# A minibinder against an Aerococcus SIS domain protein

A tyrosine sits on a loop just past the end of a target helix, with lysines close by on either side. It marks the middle of the site on this SIS domain-containing protein from Aerococcus, which a 64-residue minibinder meets with three helices.

Target: MLKYLNSFFDEYKEALDSVEREKVNNLYKLLKYARSNNKNIFIMGNGGSASNAGHWVCDFNKGSSYKNSLRFRMIALSDNLATCSAIANDFDYRYVFSEQLKNLFNEGDIVIGLSVSGNSENIVEGLKYAKSHYGKTFSLIGGYNGKMKNYSDDYLVISSKNYGIVEDIHMNIGHLLSQYFKIENENEIDE

Starting binder: SQIDALTNPDAFRDTMREARPLAEAAIQEAEDSGEDLSEDDKMDIRVEMFNVALSQVYERYFLN

Folding the sequences together gives this model.
Amino acid sequence: MLKYLNSFFDEYKEALDSVEREKVNNLYKLLKYARSNNKNIFIMGNGGSASNAGHWVCDFNKGSSYKNSLRFRMIALSDNLATCSAIANDFDYRYVFSEQLKNLFNEGDIVIGLSVSGNSENIVEGLKYAKSHYGKTFSLIGGYNGKMKNYSDDYLVISSKNYGIVEDIHMNIGHLLSQYFKIENENEIDE
Amino acid sequence: SQIDALTNPDAFRDTMREARPLAEAAIQEAEDSGEDLSEDDKMDIRVEMFNVALSQVYERYFLN
């Protein structure tokens, strides 16, 4: 156990150090644009990344808010079990996000993909839909060579193949960005 | 970065204006050559042409 803890935390620290600050800043710019212009932000994930998608919604839509500050319109496409299961059962699981975008997406909206592999077909289909309909796309991925980056206007790589570590850091990016927006809101309103 | 063009209203508008005819022309050229394009194929062409237009607009707005 102790040898495992040491190697796990060493990998975790290395993965954190791999975070490119300019990619986080580019994501900040997209989020700020979306909030200022009343654009929807759709976020997609599978498994642990589905839980991250829902947690981002809570952090941005509620957690970043302060008094009468501008509000985010973030929507996790992995949150509605009935809708996801109906699409998967009646069509194919690879369409569970893109089918929902057909109902909700407008030109200039943002679509965010969360995937350790960077190669989940349902996320790729969602990113492709957004790009082909004049949206803006961003992906958070892990240490694999997946095709999500081919449909992303920009992307952040966490240089690890450990699903748990990458998912933790993807959630940490959500936390730090939502907290930064709250700090900005407090400064703008209280000053 | 190309994010700067995507978040600039004039640059984004120009990108969309230039991307649409590029995509339509590329789809038409492929169909005229006898290709049977699926909807997935057409979406890939639209993505490619959007990326071409975005690069050209970014260069005009931010690199000159």

All structures and binding outcomes here are computed, not measured.

The tyrosine is target Y134, and binder helix 2 lies against it. Helix 1 covers target N26 to Y33, while helix 3 follows target K128 to S132. Each round mutates the template, meaning the best design so far.

## Helix 3 and the N-terminal contacts

Round 1 makes M43E in helix 3, and the variant is predicted to bind worse. Methionine lies against target K128, Y129 and S132, whereas glutamate keeps only S132 and forms no salt bridge with the lysine. The spot seems to suit a nonpolar chain better than a charge.

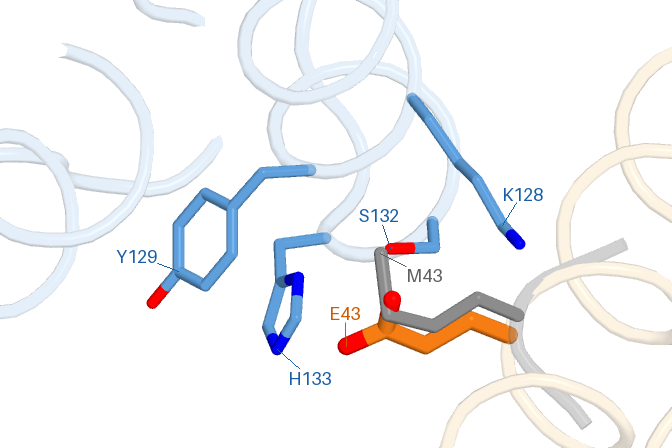
M43E beside target K128, Y129, S132 and H133, with the old side chain gray, the new one orange and the target blue. Throughout, dashed lines are the polar contacts of just the one model drawn; a bond that most other predictions lack is treated as absent in the text.

Round 2 tries S1M at the binder's N-terminus, which appears to compromise predicted binding severely. Serine hydrogen-bonds to target N26, and methionine has no hydroxyl to do so. The variant cannot be placed reliably on the target, a larger effect than one lost bond readily explains.

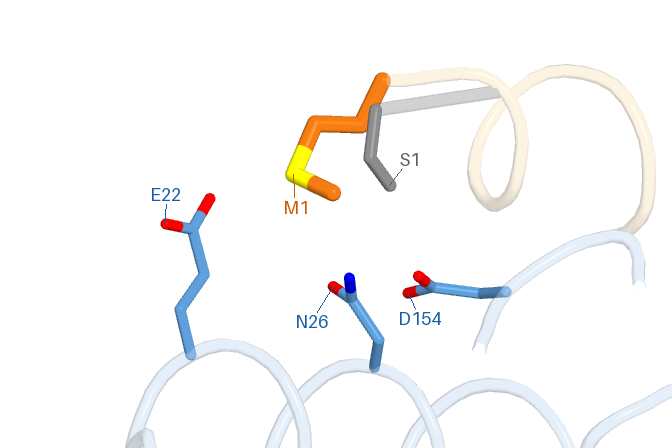
S1M near target E22, N26 and D154.

Round 3 pairs D4E in helix 1 with L54H in helix 3. Against the template, the variant ranks far lower for predicted binding. D4 forms a salt bridge with target K29, and L54 only grazes target D153. The model settles on no dependable arrangement, so neither mutation can be singled out.

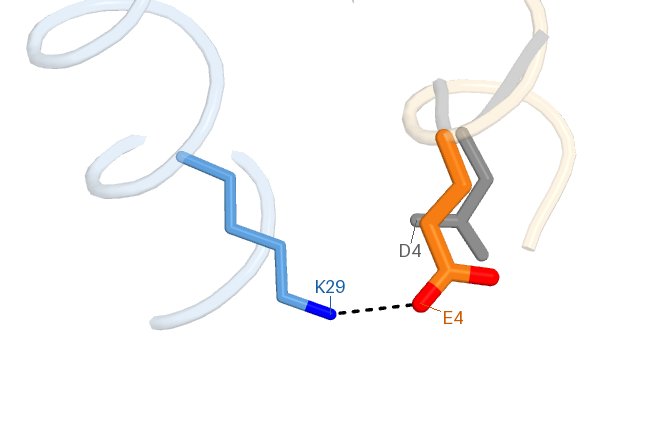
D4E with target K29.

Round 4 brings D40F to helix 3, and modelled recognition of the target is poorer. Aspartate sits near the like charge of target E125 but pairs with K128. Phenylalanine gives up both and rests on target Y95. The salt bridge is probably worth more than the relieved repulsion and new ring contact together.

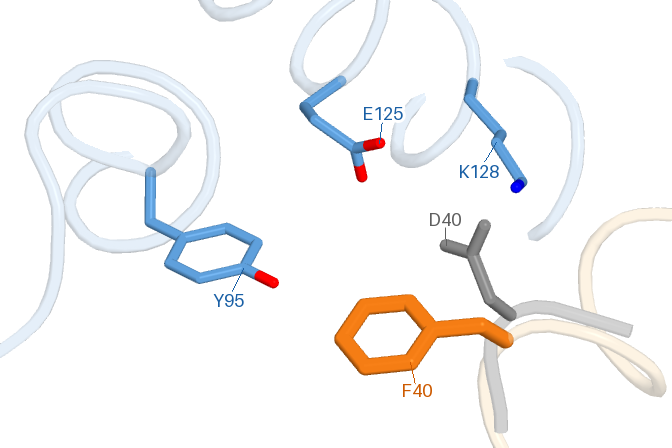
D40F among target Y95, E125 and K128.

Round 5 combines I3S and V47E, and the variant is expected to bind far worse, with no trustworthy docked position. In the template, I3 nestles among target N26, L30, D153 and D154, and V47 covers K131, S132 and Y151. Both patches lose a hydrophobic side chain, and either loss could be responsible.

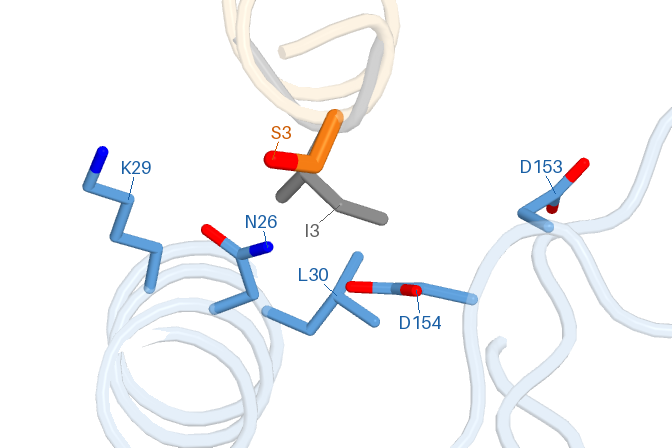
I3S laid onto the template's pose, with target N26, K29, L30, D153 and D154.

Round 6 makes D44E in helix 3, which appears to boost predicted binding. Glutamate retains the salt bridge to target K128 and the hydrogen bond to Y151, and now also packs against both. Its extra methylene plausibly adds contact surface without giving up the charge. E44 enters the template.

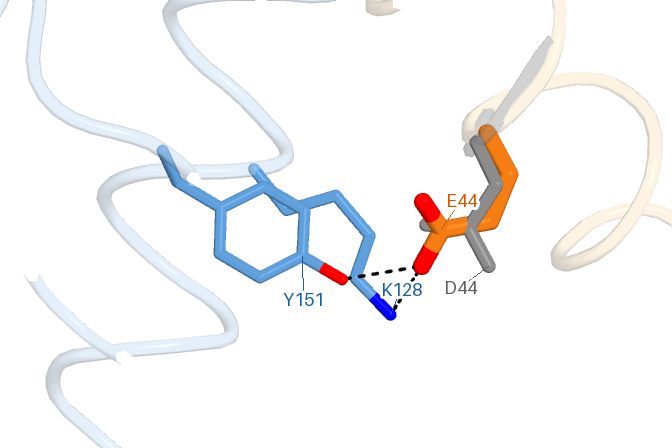
D44E with target K128 and Y151.

Round 7 joins P9D in helix 2 with D40S. Benchmarked against the new template, it ranks far lower for predicted binding, and its placement is uncertain. P9 has no lasting target contact but may shape the start of its helix. Serine cannot make D40's salt bridge to target K128, which echoes round 4, though the two effects cannot be separated.

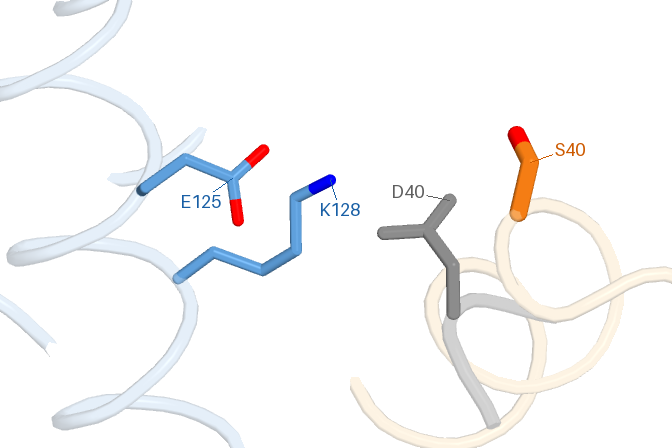
D40S laid onto the template's pose, near target E125 and K128.

## The L30 patch and the surroundings of Y134

Round 8 introduces T7I in helix 1 and M16I in helix 2, and computed recognition improves. I7 keeps threonine's contacts with target L30 and Y33 and adds K29. I16 stays on target Y134 and also reaches E107, while binder I3 loses touch with D153. Fuller nonpolar packing is a likely reason, but the credit belongs to the pair. Both carry forward.

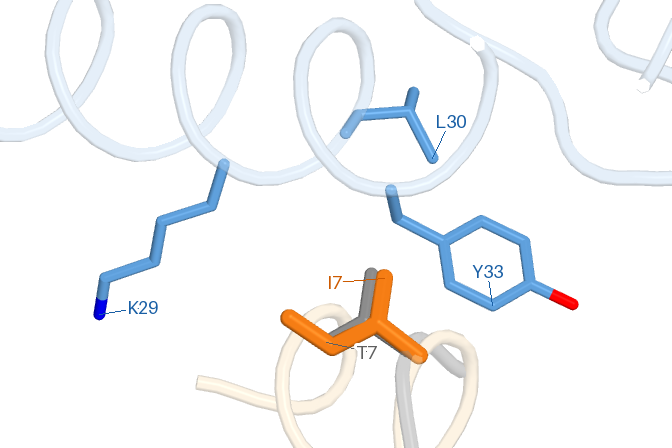
T7I against target K29, L30 and Y33.

Round 9 tests I7V with R46M in helix 3, and predicted binding is weaker. Valine no longer reaches target K29, although I3 regains D153. Methionine keeps arginine's contact with target S132 and adds Y134. Nearby, binder R20 trades its salt bridge to E107 for a hydrogen bond to Y134. That trade may be the cost, but this round cannot assign it to either mutation.

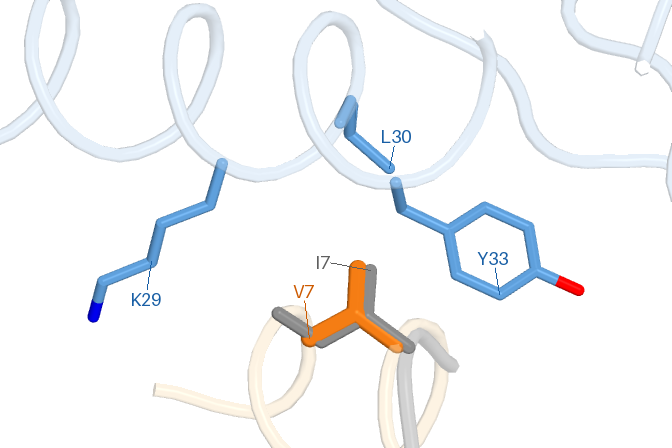
I7V beside target K29, L30 and Y33.

Round 10 makes R20M in helix 2, which appears to compromise modelled binding. Methionine still lies on target Y134 but cannot pair with E107, and a backbone hydrogen bond between binder L6 and target K136 also disappears. Covering the ring apparently does only part of arginine's job.

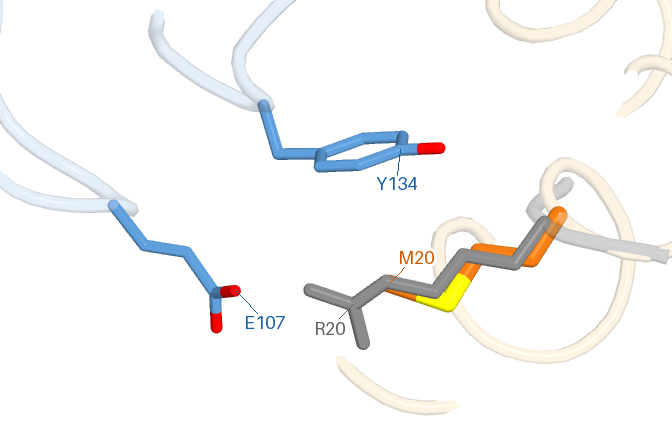
R20M with target E107 and Y134.

Round 11 couples A19P in helix 2 with N51K in helix 3. The variant ranks far below the template for predicted binding and yields no credible complex. A19 only brushes target Y134, but proline could distort its helix. N51 hydrogen-bonds to target K131, where a lysine would bring like charges together. Either could explain the result.

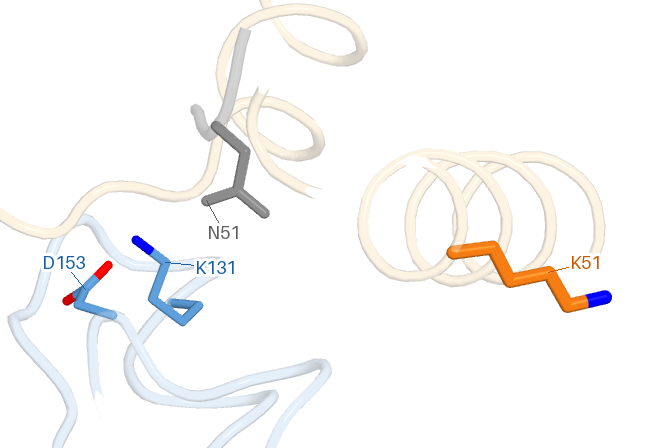
N51K laid onto the template's pose, near target K131 and D153.

Round 12 tries V47P, and predicted recognition is far poorer. Of valine's partners, target K131, S132 and Y151, proline keeps only K131. Target K128 loses its salt bridge with D40 and its packing with E44, and the L6 backbone bond to K136 goes too. Proline lacks the amide hydrogen a helix needs, so it probably disturbs helix 3 and its neighboring contacts.

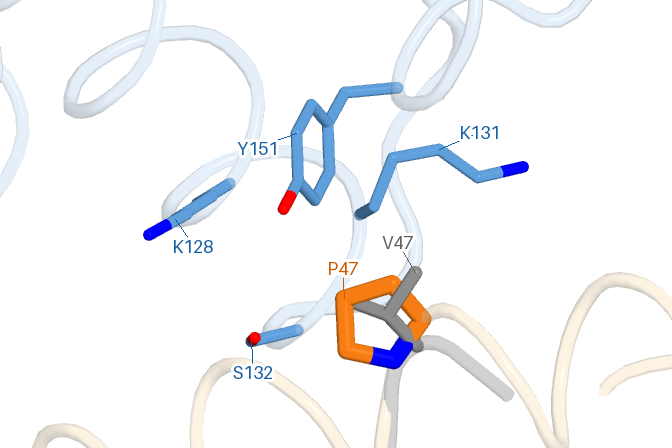
V47P among target K128, K131, S132 and Y151.

Round 13 makes R46H, and the variant is expected to bind better. Arginine contacts only target S132, while histidine also packs against Y134 and hydrogen-bonds to it. Methionine reached Y134 in round 9 without such a bond, so the compact, polar ring may be what helps. H46 joins the template.

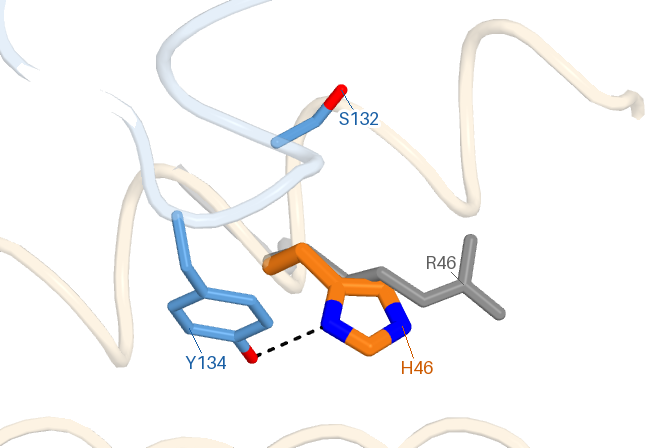
R46H with target S132 and Y134.

## The loop from Y134 to K136 and its neighbors

Round 14 pairs L6M in helix 1 with F12Y in helix 2, which appears to weaken predicted binding sharply. M6 still touches target K136 and D153 but loses the backbone hydrogen bond to K136. Y12 keeps phenylalanine's packing on G108 and K136 and adds hydrogen bonds to the backbone of G108 and Y134. Added bonds are no guarantee of a gain, and the contacts leave the size of this drop unexplained.

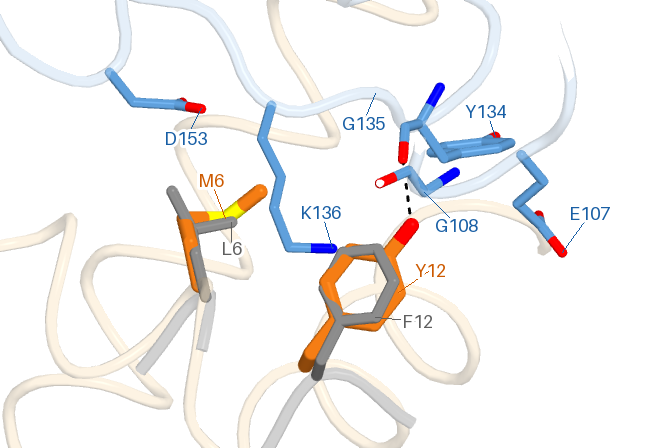
F12Y and L6M among target E107, G108, Y134, G135, K136 and D153.

Round 15 makes I7V alone, and it ranks about level with the template for predicted binding. Valine holds target L30 and Y33 but not K29. Elsewhere, I3 regains D153 and M43 leaves K128. The K29 contact looks dispensable, which points toward R46M as the problem in round 9, although the template differed then. I7 stays.

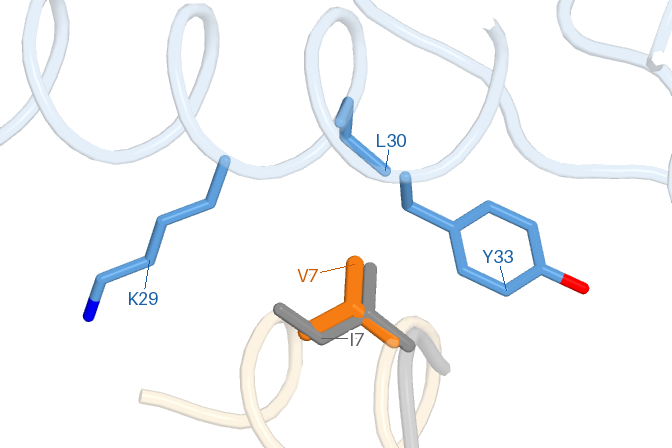
I7V with target K29, L30 and Y33.

Round 16 tests A19I, and modelled recognition is much poorer. Alanine has only a glancing contact with target Y134, whereas isoleucine packs against it. That contact does not explain the loss. A bulky, branched side chain may crowd the space around the tyrosine or unsettle helix 2.

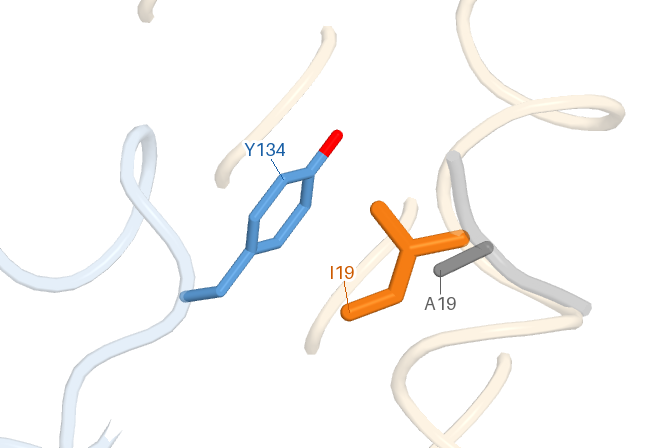
A19I next to target Y134.

Round 17 makes R20N, and the variant is predicted to bind far worse. Asparagine hydrogen-bonds to target Y134 but gives up arginine's packing there and its salt bridge to E107. H46 also loses both its interactions with Y134, and L6 its backbone bond to K136. Together with round 10, this suggests that position 20 needs length as well as positive charge.

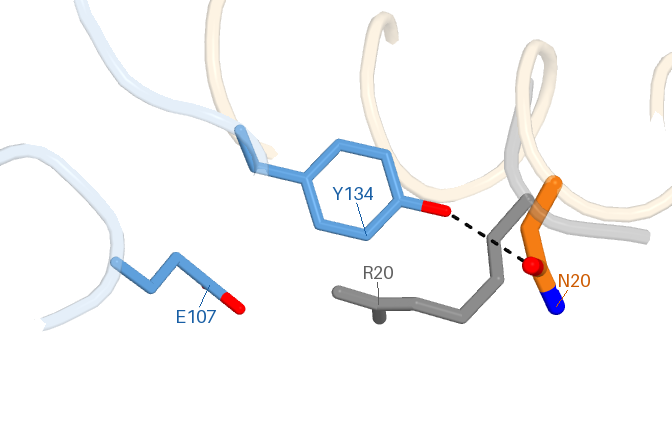
R20N with target E107 and Y134.

## What the target wants

The best design is the template from round 13, carrying T7I, M16I, D44E and R46H. Its interface is modelled with confidence, and its predicted binding is far better than that of the starting binder.

Final binder: SQIDALINPDAFRDTIREARPLAEAAIQEAEDSGEDLSEDDKMEIHVEMFNVALSQVYERYFLN

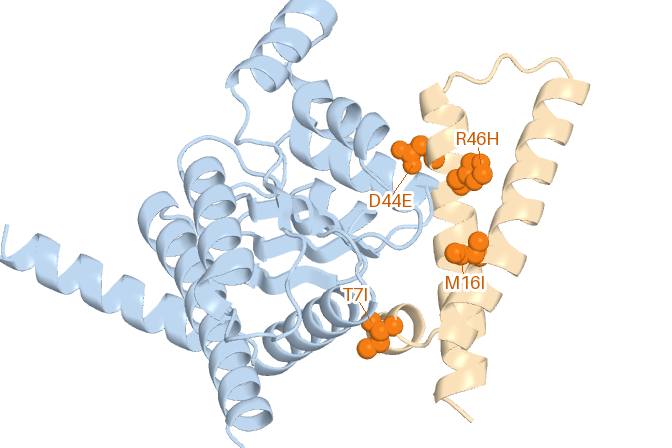
The final complex, with the target pale blue, the binder pale orange and the side chains that differ from the start as orange spheres.

Around target Y134, the predictions favor a long, positive R20 that reaches E107, a hydrogen-bonding H46 and a small A19. Binder I16 and F50 complete the nonpolar cover.

Along helix 3, they favor acidic side chains at 40 and 44 facing target K128, with the longer glutamate at 44. Nonpolar M43 and V47 lie against the target helix, and N51 offers K131 a neutral polar partner.

At the other end, they favor a small polar S1 by target N26 and either isoleucine or valine at 7, over L30 and Y33. Hydrophobic I3, L6 and F12 and acidic D4 are also worth keeping, though each was changed only alongside another residue.

The predictions disfavor proline within helix 3, a charge at 43, bulk at 19, and giving up the salt bridges to target E107 and K128 for other contacts.